# Mutations in a nanobody against a Bacillaceae cytosolic protein

The target is a cytosolic protein from Bacillaceae.

Target sequence: MVQSAADFVAHWVPERFVSLTSSFYSESKTIQELWKVVRQCNKTTNFSTGDKAFTKDQELTIGLKAIKEFVMKIKSGATMNKGKFAYFNGIVNNLMDKFYFDSEFMGA

Starting nanobody, numbered sequentially along the chain: QVQLQESGGGLVQAGGSLRLSCAASGSVSEFVDSGWYRQAPGKQRELLASISSGGRTNYADSVKDRFTISRDNAKNTVYLQINSLKPEDTAVYYCNSWLFSSGSELREYWGQGTQVTVSS

This is the structural model for those sequences.
């Protein structure tokens, strides 16, 4: 049986992110770097408690949406002047800025 | 090879202000996240302020009314304006950044630190 890239991805990458992303990327390193961007964009907002802007479930939901948007932009021929990871960083930041002020997303 | 260098520290009287700078040298393609920390002797390093690539800032409660983080992307420089300084603010101040230098790997970089000493 041919092993998928998912079998070599580090444990700190959520399984659902790996599953979706491996449909588009064959290299475990690429999947790991994409998740690092999502994780790093989810900023600590309460420094005394360590609480982040988004819970783990919210972070994952945003990551999955970001991958779908990223793939759509690639298929549409978007120009990625600073490389694909910098472009993905822009998508994740835009989604996080949008959802942080979305009371339904944050509260529901 | 990216290096971060802090500057702007020094000796200041209580109630005074300083602007700390953190300049990135080398090929910086994209900043993802930057922050300022401080460490006093015998204490753990504490996170004071952070700024996202989109410009969203966060602050520790102890400093939120006195400190302001900002970034100048054209100069690859992150700033910390530190006002109304108290002797308790005496520490080595460090910047860090998560950034892409030349393409495909997000890495964390730390500066060497700049001393801030607040006299009573």
């Amino acid at each position: 049986m041919v092993q998928s890239a998912a079998d070599f991805v580090a444990h700190w990458v959520p399984e659902r992110f790996v599953s979706l992303t491996s449909s588009f990327y064959s290299e475990s390193k690429t999947i790991q770097e994409l998740w690092k961007v999502v994780r790093q964009c989810n900023k600590t907002t309460n420094f005394s408690t360590g609480d982040k802007a988004f819970t783990k479930d919210q972070e994952l939901t945003i990551g999955l949406k970001a991958i779908k948007e990223f793939v759509m932009k690639i298929k549409s021929g978007a120009t990625m002047n600073k490389g694909k990871f910098a472009y993905f960083n822009g998508i994740v930041n835009n989604l996080m800025d949008k959802f942080y002020f979305d009371s339904e997303f944050m509260g529901a | 090879q990216v290096q971060l260098q802090e500057s702007g520290g020094g000796l200041v009287q209580a109630g005074g202000s300083l602007r700390l700078s953190c300049a990135a040298s080398g090929s910086v393609s994209e900043f993802v996240d930057s922050g300022w920390y401080r460490q006093a002797p015998g204490k753990q390093r504490e996170l004071l302020a952070s700024i996202s690539s989109g410009g969203r800032t966060n602050y520790a409660d102890s400093v939120k009314d006195r400190f302001t983080i900002s970034r100048d992307n054209a100069k690859n420089t992150v700033y910390l304006q530190i006002n109304s300084l108290k002797p308790e603010d005496t520490a080595v101040y460090y910047c860090n950044s998560w950034l892409f230098s030349s393409g495909s790997e997000l890495r964390e970089y730390w500066g060497q630190g700049t001393q801030v000493t607040v006299s009573s």

All structures and outcomes described here are computed predictions, and none has been measured in an experiment.

1. L106I alters a CDR3 leucine that packs against target K36, V37 and Q40 and makes backbone hydrogen bonds to E33 and K36. The prediction is a large regression from the starting design, which remains the reference. I106 still meets K36 and Q40 but loses V37 and the backbone bonds. Elsewhere, binder F100 gains contact with target A86 and N89, while binder E30 loses its hydrogen bond to N89. Branching next to the backbone probably keeps isoleucine from seating against this helix as leucine does.

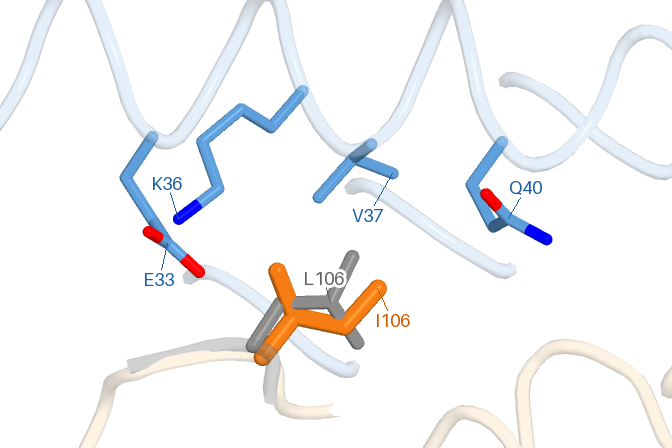
L106I beside target E33, K36, V37 and Q40, with the old side chain in gray, the new one in orange and target residues in blue. The close-ups each come from a single predicted structure, whose polar contacts are dashed; the description keeps to bonds found in a majority of the models.

2. Y59V replaces a CDR2 tyrosine that only grazes target F47. Predicted affinity worsens. V59 is just as peripheral, and binder R56 gains a hydrogen bond to the backbone of target C41. These contacts do not explain the decline, although the aromatic ring may help support the binder's own structure.

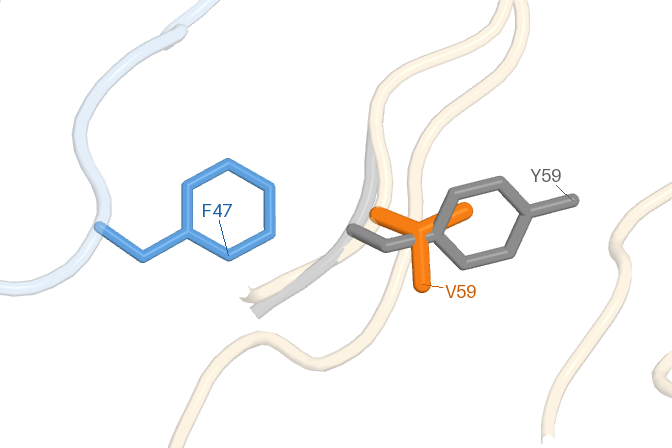
Y59V beside target F47.

3. S50V/W98N changes a CDR2 serine at the edge of target loop residues K43, T44 and F47, and a CDR3 tryptophan that rests on target Q40. Together they bring a steep decline in predicted binding, and no reliable complex is modelled. Valine may crowd the loop, or asparagine may be too small to replace the tryptophan surface. The pair cannot separate these possibilities.

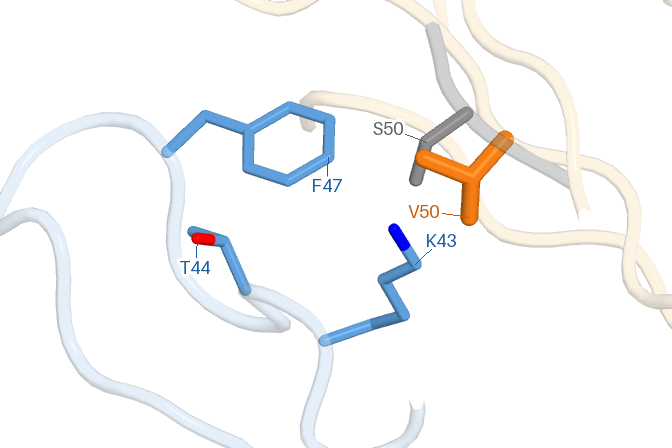
S50V beside target K43, T44 and F47.

4. F31Q removes a CDR1 phenylalanine that makes only glancing contact with target N89. For predicted binding, the mutation is strongly detrimental, and the binder's placement becomes uncertain. So slight a contact cannot account for this. The ring may instead hold CDR1 in shape, a role a flexible polar side chain would fill poorly.

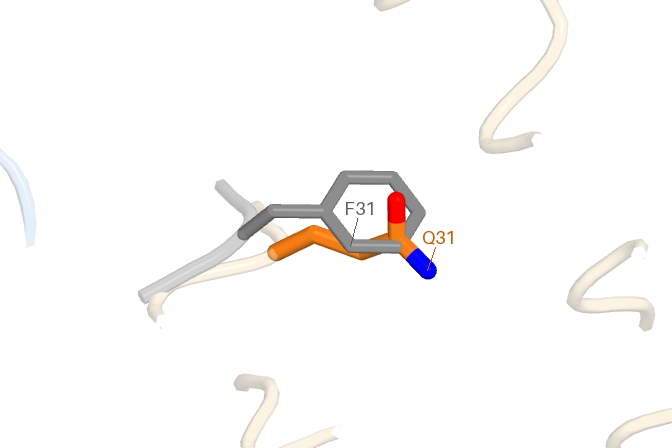
F31Q, with no target residue close enough to be drawn.

5. E105D shortens a CDR3 glutamate that forms a salt bridge with target K29 and lies near the like-charged target E33. The binder is predicted to end up binding worse. D105 keeps the bridge but now presses against E33. Binder F100 gains contact with target A86, and binder E30 loses its hydrogen bond to target N89. The shorter side chain may hold its negative charge less comfortably beside E33.

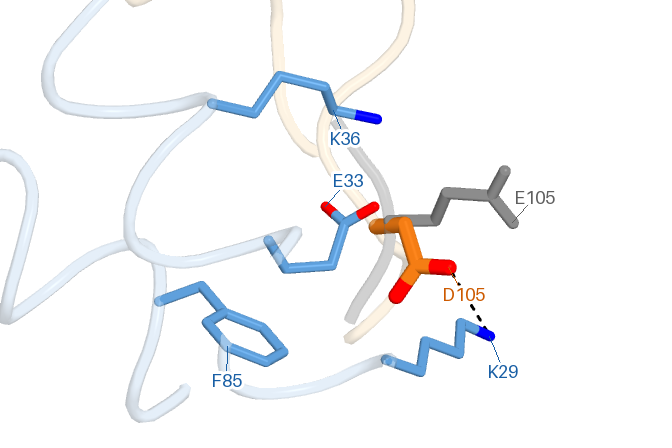
E105D among target K29, E33, K36 and F85.

6. S53R replaces a CDR2 serine that hydrogen-bonds to target N89 and N93. This mutant loses much of its predicted affinity and has no dependable binding geometry. Serine can offer a hydroxyl at very close range, and the much longer arginine probably finds no room against this helix.

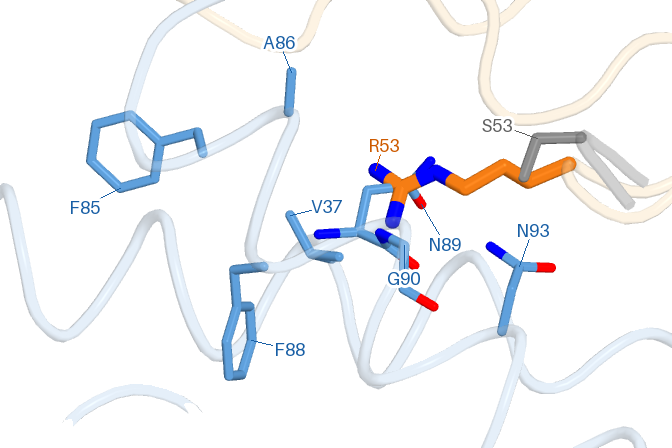
S53R, superimposed on the reference pose, near target F85, A86, N89, G90 and N93.

7. S50F changes, on its own, the CDR2 serine bordering target K43, T44 and F47. The model gives a large regression from the reference, with no trustworthy placement on the target. Although a phenylalanine might seem a natural partner for F47, the space probably suits only a small residue. Sparse contacts do not necessarily mean spare room.

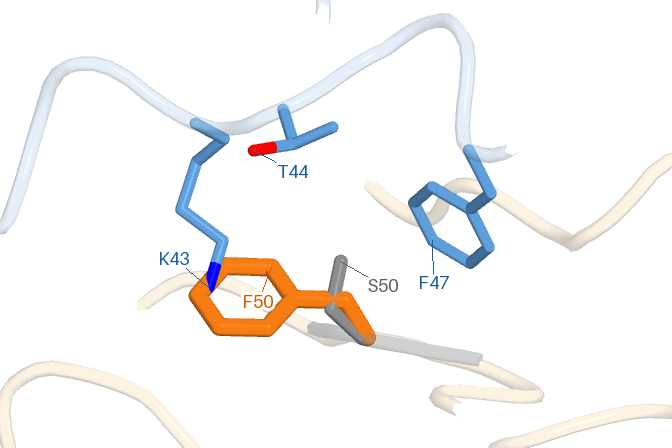
S50F, superimposed on the reference pose, beside target K43, T44 and F47.

8. G54L/E105K combines a change to a CDR2 glycine that brushes target N93 with a charge reversal at the glutamate paired with target K29. Computed affinity worsens sharply, and the complex is no longer modelled with confidence. Lysine would replace the salt bridge with repulsion from K29, while leucine may strain the CDR2 turn. Either or both could be responsible.

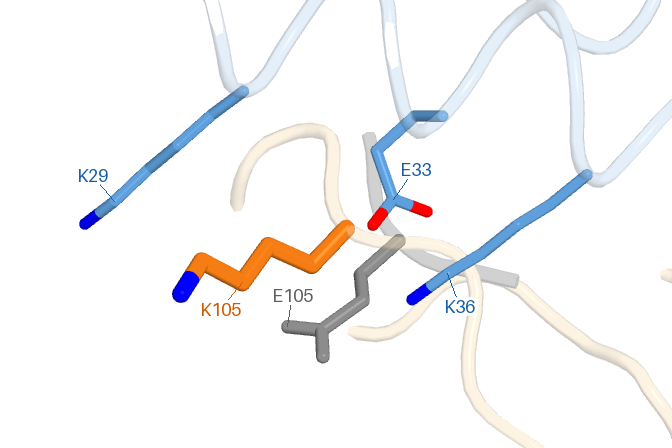
E105K near target K29, E33 and K36.

9. E30G/Y59F removes a CDR1 glutamate that forms a salt bridge with target K82, packs against A86 and hydrogen-bonds to N89. It also takes the hydroxyl off the CDR2 tyrosine near target F47. The result is an improvement in predicted binding, and this mutant becomes the reference. G30 makes no lasting target contact, F59 still only skims F47, and binder F100 now reaches target A86 and N89. Glycine may let the loops settle more closely, but neither mutation can be credited alone. The same F100 contacts appear with L106I, so they do not guarantee a gain.

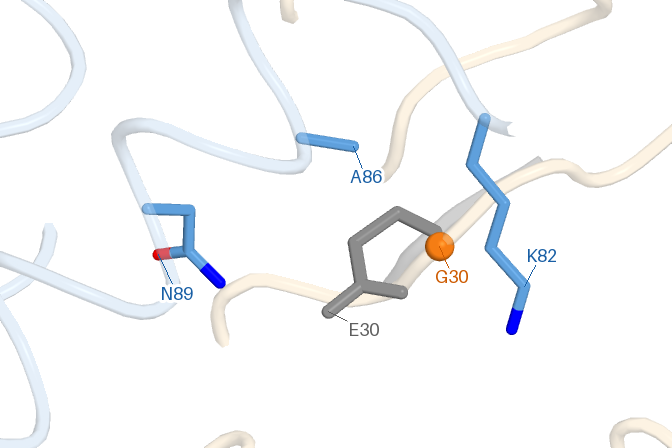
E30G near target K82, A86 and N89.

10. L106N replaces the CDR3 leucine, which in the new reference packs against target V37 and Q40 and makes a backbone hydrogen bond to K36. The mutation is predicted to be highly detrimental, leaving no credible bound arrangement. Asparagine has a similar branching pattern but is polar, and so is a poor partner for V37. Taken with L106I, this suggests that both the shape and the hydrophobicity of leucine matter.

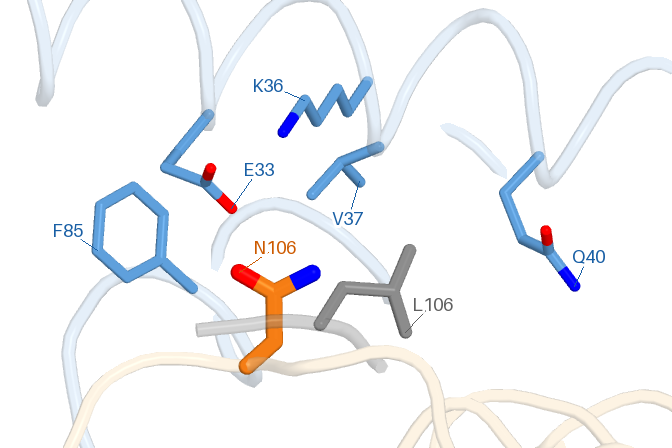
L106N among target E33, K36, V37, Q40 and F85.

11. G54R/S104M changes the CDR2 glycine lying at the margin of target N93 and D97, and a CDR3 serine in light contact with target F85. The binder ends up binding worse in the model. R54 nevertheless packs against N93, hydrogen-bonds to target N94 and forms a salt bridge with D97, while M104 stays at the fringe of F85. The contacts do not explain the loss. Giving up glycine's backbone freedom may cost more than they return, though the methionine could also contribute.

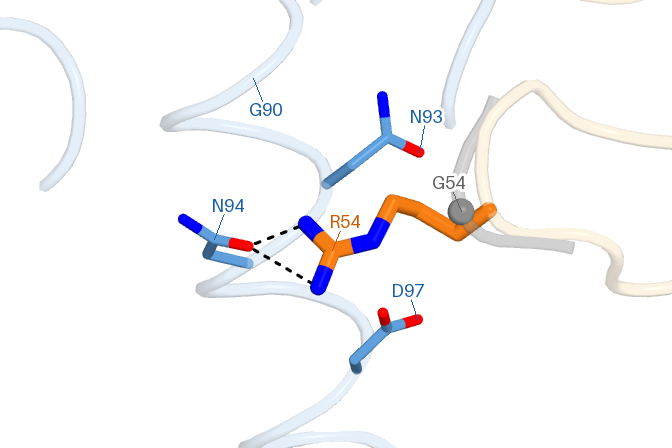
G54R beside target G90, N93, N94 and D97.

12. R56M/W98L replaces the CDR2 arginine that forms a salt bridge with target D97 and the CDR3 tryptophan that lies against target Q40. The mutant suffers a large loss of predicted affinity, and its position on the target is unresolved. Methionine is long but has no charge to offer D97, and leucine presents less surface than tryptophan. The share of each mutation is unknown.

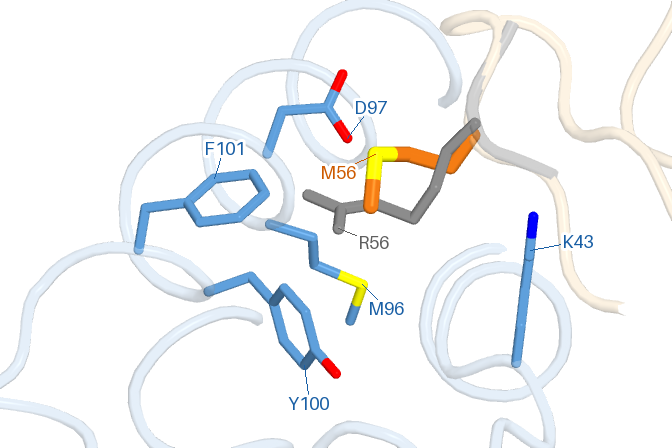
R56M, superimposed on the reference pose, near target K43, M96, D97, Y100 and F101.

13. S50W/R56Y places aromatic residues at two CDR2 positions, the serine just touching target F47 and the arginine paired with target D97. The computed outcome is a large regression from the reference, without a reliable complex. Tryptophan probably overfills position 50, consistent with S50F, and tyrosine cannot form the salt bridge. Their effects are not separated here.

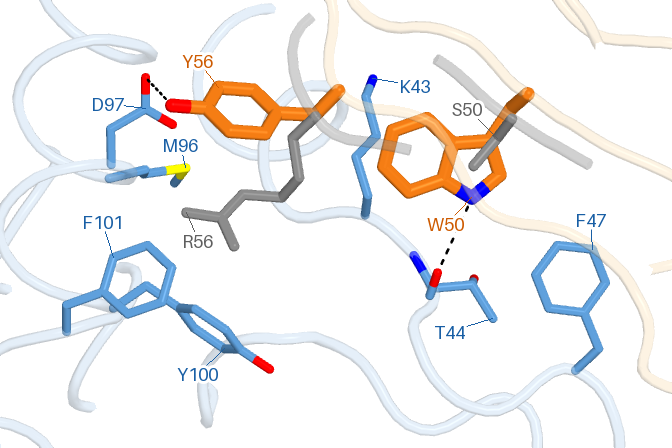
S50W/R56Y near target K43, T44, F47, M96, D97, Y100 and F101.

14. S29N enlarges a CDR1 serine that makes faint contact with target K82 and A86. Predicted affinity improves, and the mutation is carried forward with E30G/Y59F as the reference. N29 packs against K82, with no other contact gained or lost. A somewhat longer polar side chain probably closes a small gap to this loop lysine while remaining compatible with solvent.

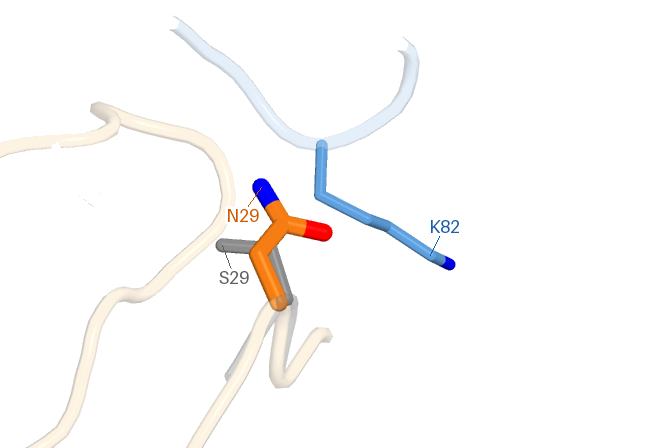
S29N beside target K82.

15. G54L/F59Y changes the CDR2 glycine bordering target N93 and D97 and restores tyrosine at the position that grazes target F47. Modelled binding declines steeply. L54 packs against target N93 and N94, and Y59 remains marginal. As with arginine at position 54, added contacts come without a gain, which would fit a turn that needs glycine. However, this mutant also undoes half of an earlier favorable pair, so the cause is ambiguous.

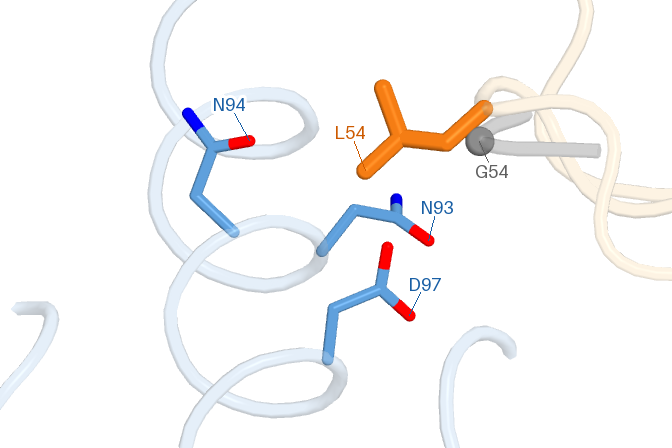
G54L beside target N93, N94 and D97.

16. R56I/S104M replaces the CDR2 arginine bridging to target D97 and the CDR3 serine at the edge of target F85. For predicted binding, the pair is severely detrimental, and no convincing complex emerges. Loss of the salt bridge is the likelier cause, since the earlier mutant containing S104M stays in place on the target. A contribution from methionine is not excluded.

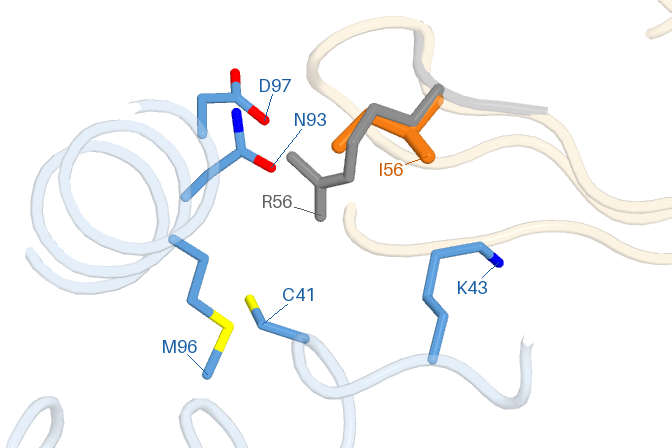
R56I, superimposed on the reference pose, near target C41, K43, N93, M96 and D97.

17. D33E/S53T makes two conservative changes. D33, in CDR1, hydrogen-bonds to target Q40 and both packs against and forms a salt bridge with K43, while S53, in CDR2, hydrogen-bonds to target N93. The binder is expected to end up binding much worse. E33 of the binder retains only slight contact with Q40 and K43. T53 packs against N93 and hydrogen-bonds to target N89 instead, and binder L106 loses target V37. An extra carbon at either position may be enough to disturb closely spaced polar contacts.

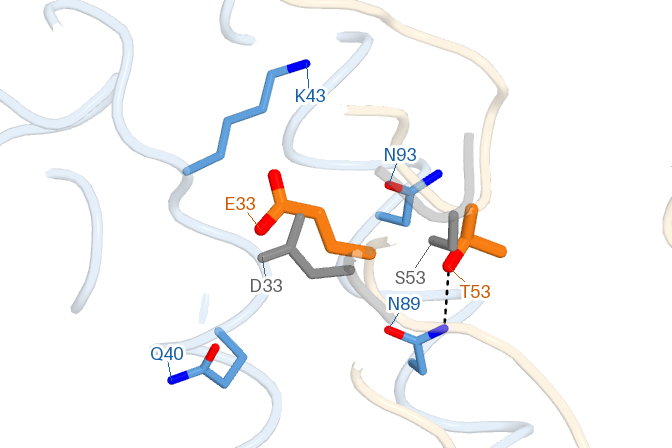
D33E/S53T beside target Q40, K43, N89 and N93.

18. G54S/R56H changes the CDR2 glycine near target N93 and D97 and the arginine that pairs with D97. The mutant loses a large part of its predicted affinity and cannot be placed with confidence. Histidine is shorter than arginine and mostly neutral, so it probably cannot sustain the salt bridge. Even serine may restrict the turn at position 54, but the two effects cannot be told apart.

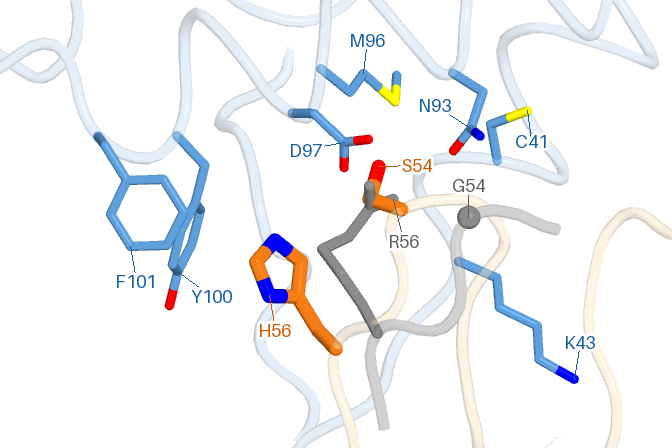
G54S/R56H near target C41, K43, N93, M96, D97, Y100 and F101.

The best design overall is S29N/E30G/Y59F. Its interface is modelled with confidence, and it is predicted to bind far better than the starting nanobody.

Final sequence: QVQLQESGGGLVQAGGSLRLSCAASGSVNGFVDSGWYRQAPGKQRELLASISSGGRTNFADSVKDRFTISRDNAKNTVYLQINSLKPEDTAVYYCNSWLFSSGSELREYWGQGTQVTVSS

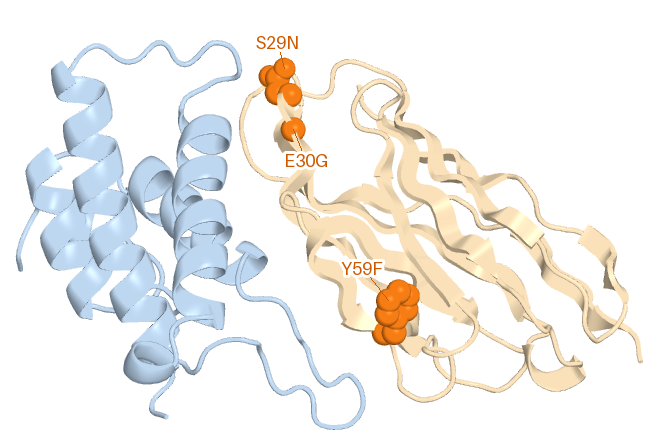
The final complex, with the target in pale blue, the binder in pale orange and the side chains that differ from the start as orange spheres.

Against this target, the predictions favor hydrophobic packing on the helices, surrounded by polar contacts of well-matched length. Binder L106 lies against target K36, V37 and Q40, where neither isoleucine nor asparagine substitutes for it. Binder F100 covers target V37, F85, A86 and N89, binder V32 and W98 meet target Q40, and binder L47, N58 and A60 meet target F47. Of these supporting residues only W98 is varied, and only in pairs, so their importance is inferred mainly from the structure.

The favored charges are aspartate at binder position 33 for target K43, arginine at 56 for target D97, and glutamate rather than aspartate at 105 for target K29. Serine suits binder position 53, beside target N93, and asparagine suits position 29, against target K82. The salt bridge from binder position 30 to K82 appears dispensable, since glycine there is favored in combination with F59.

The predictions argue against bulk at binder positions 50 and 53, and against removing the aromatic rings at 31 and 59, even though these make little target contact. Every mutant that replaces binder G54, R56 or W98 is also predicted to bind worse, although each carries a second mutation. Keeping those residues is the cautious choice, and extra contacts alone are no reason to replace them.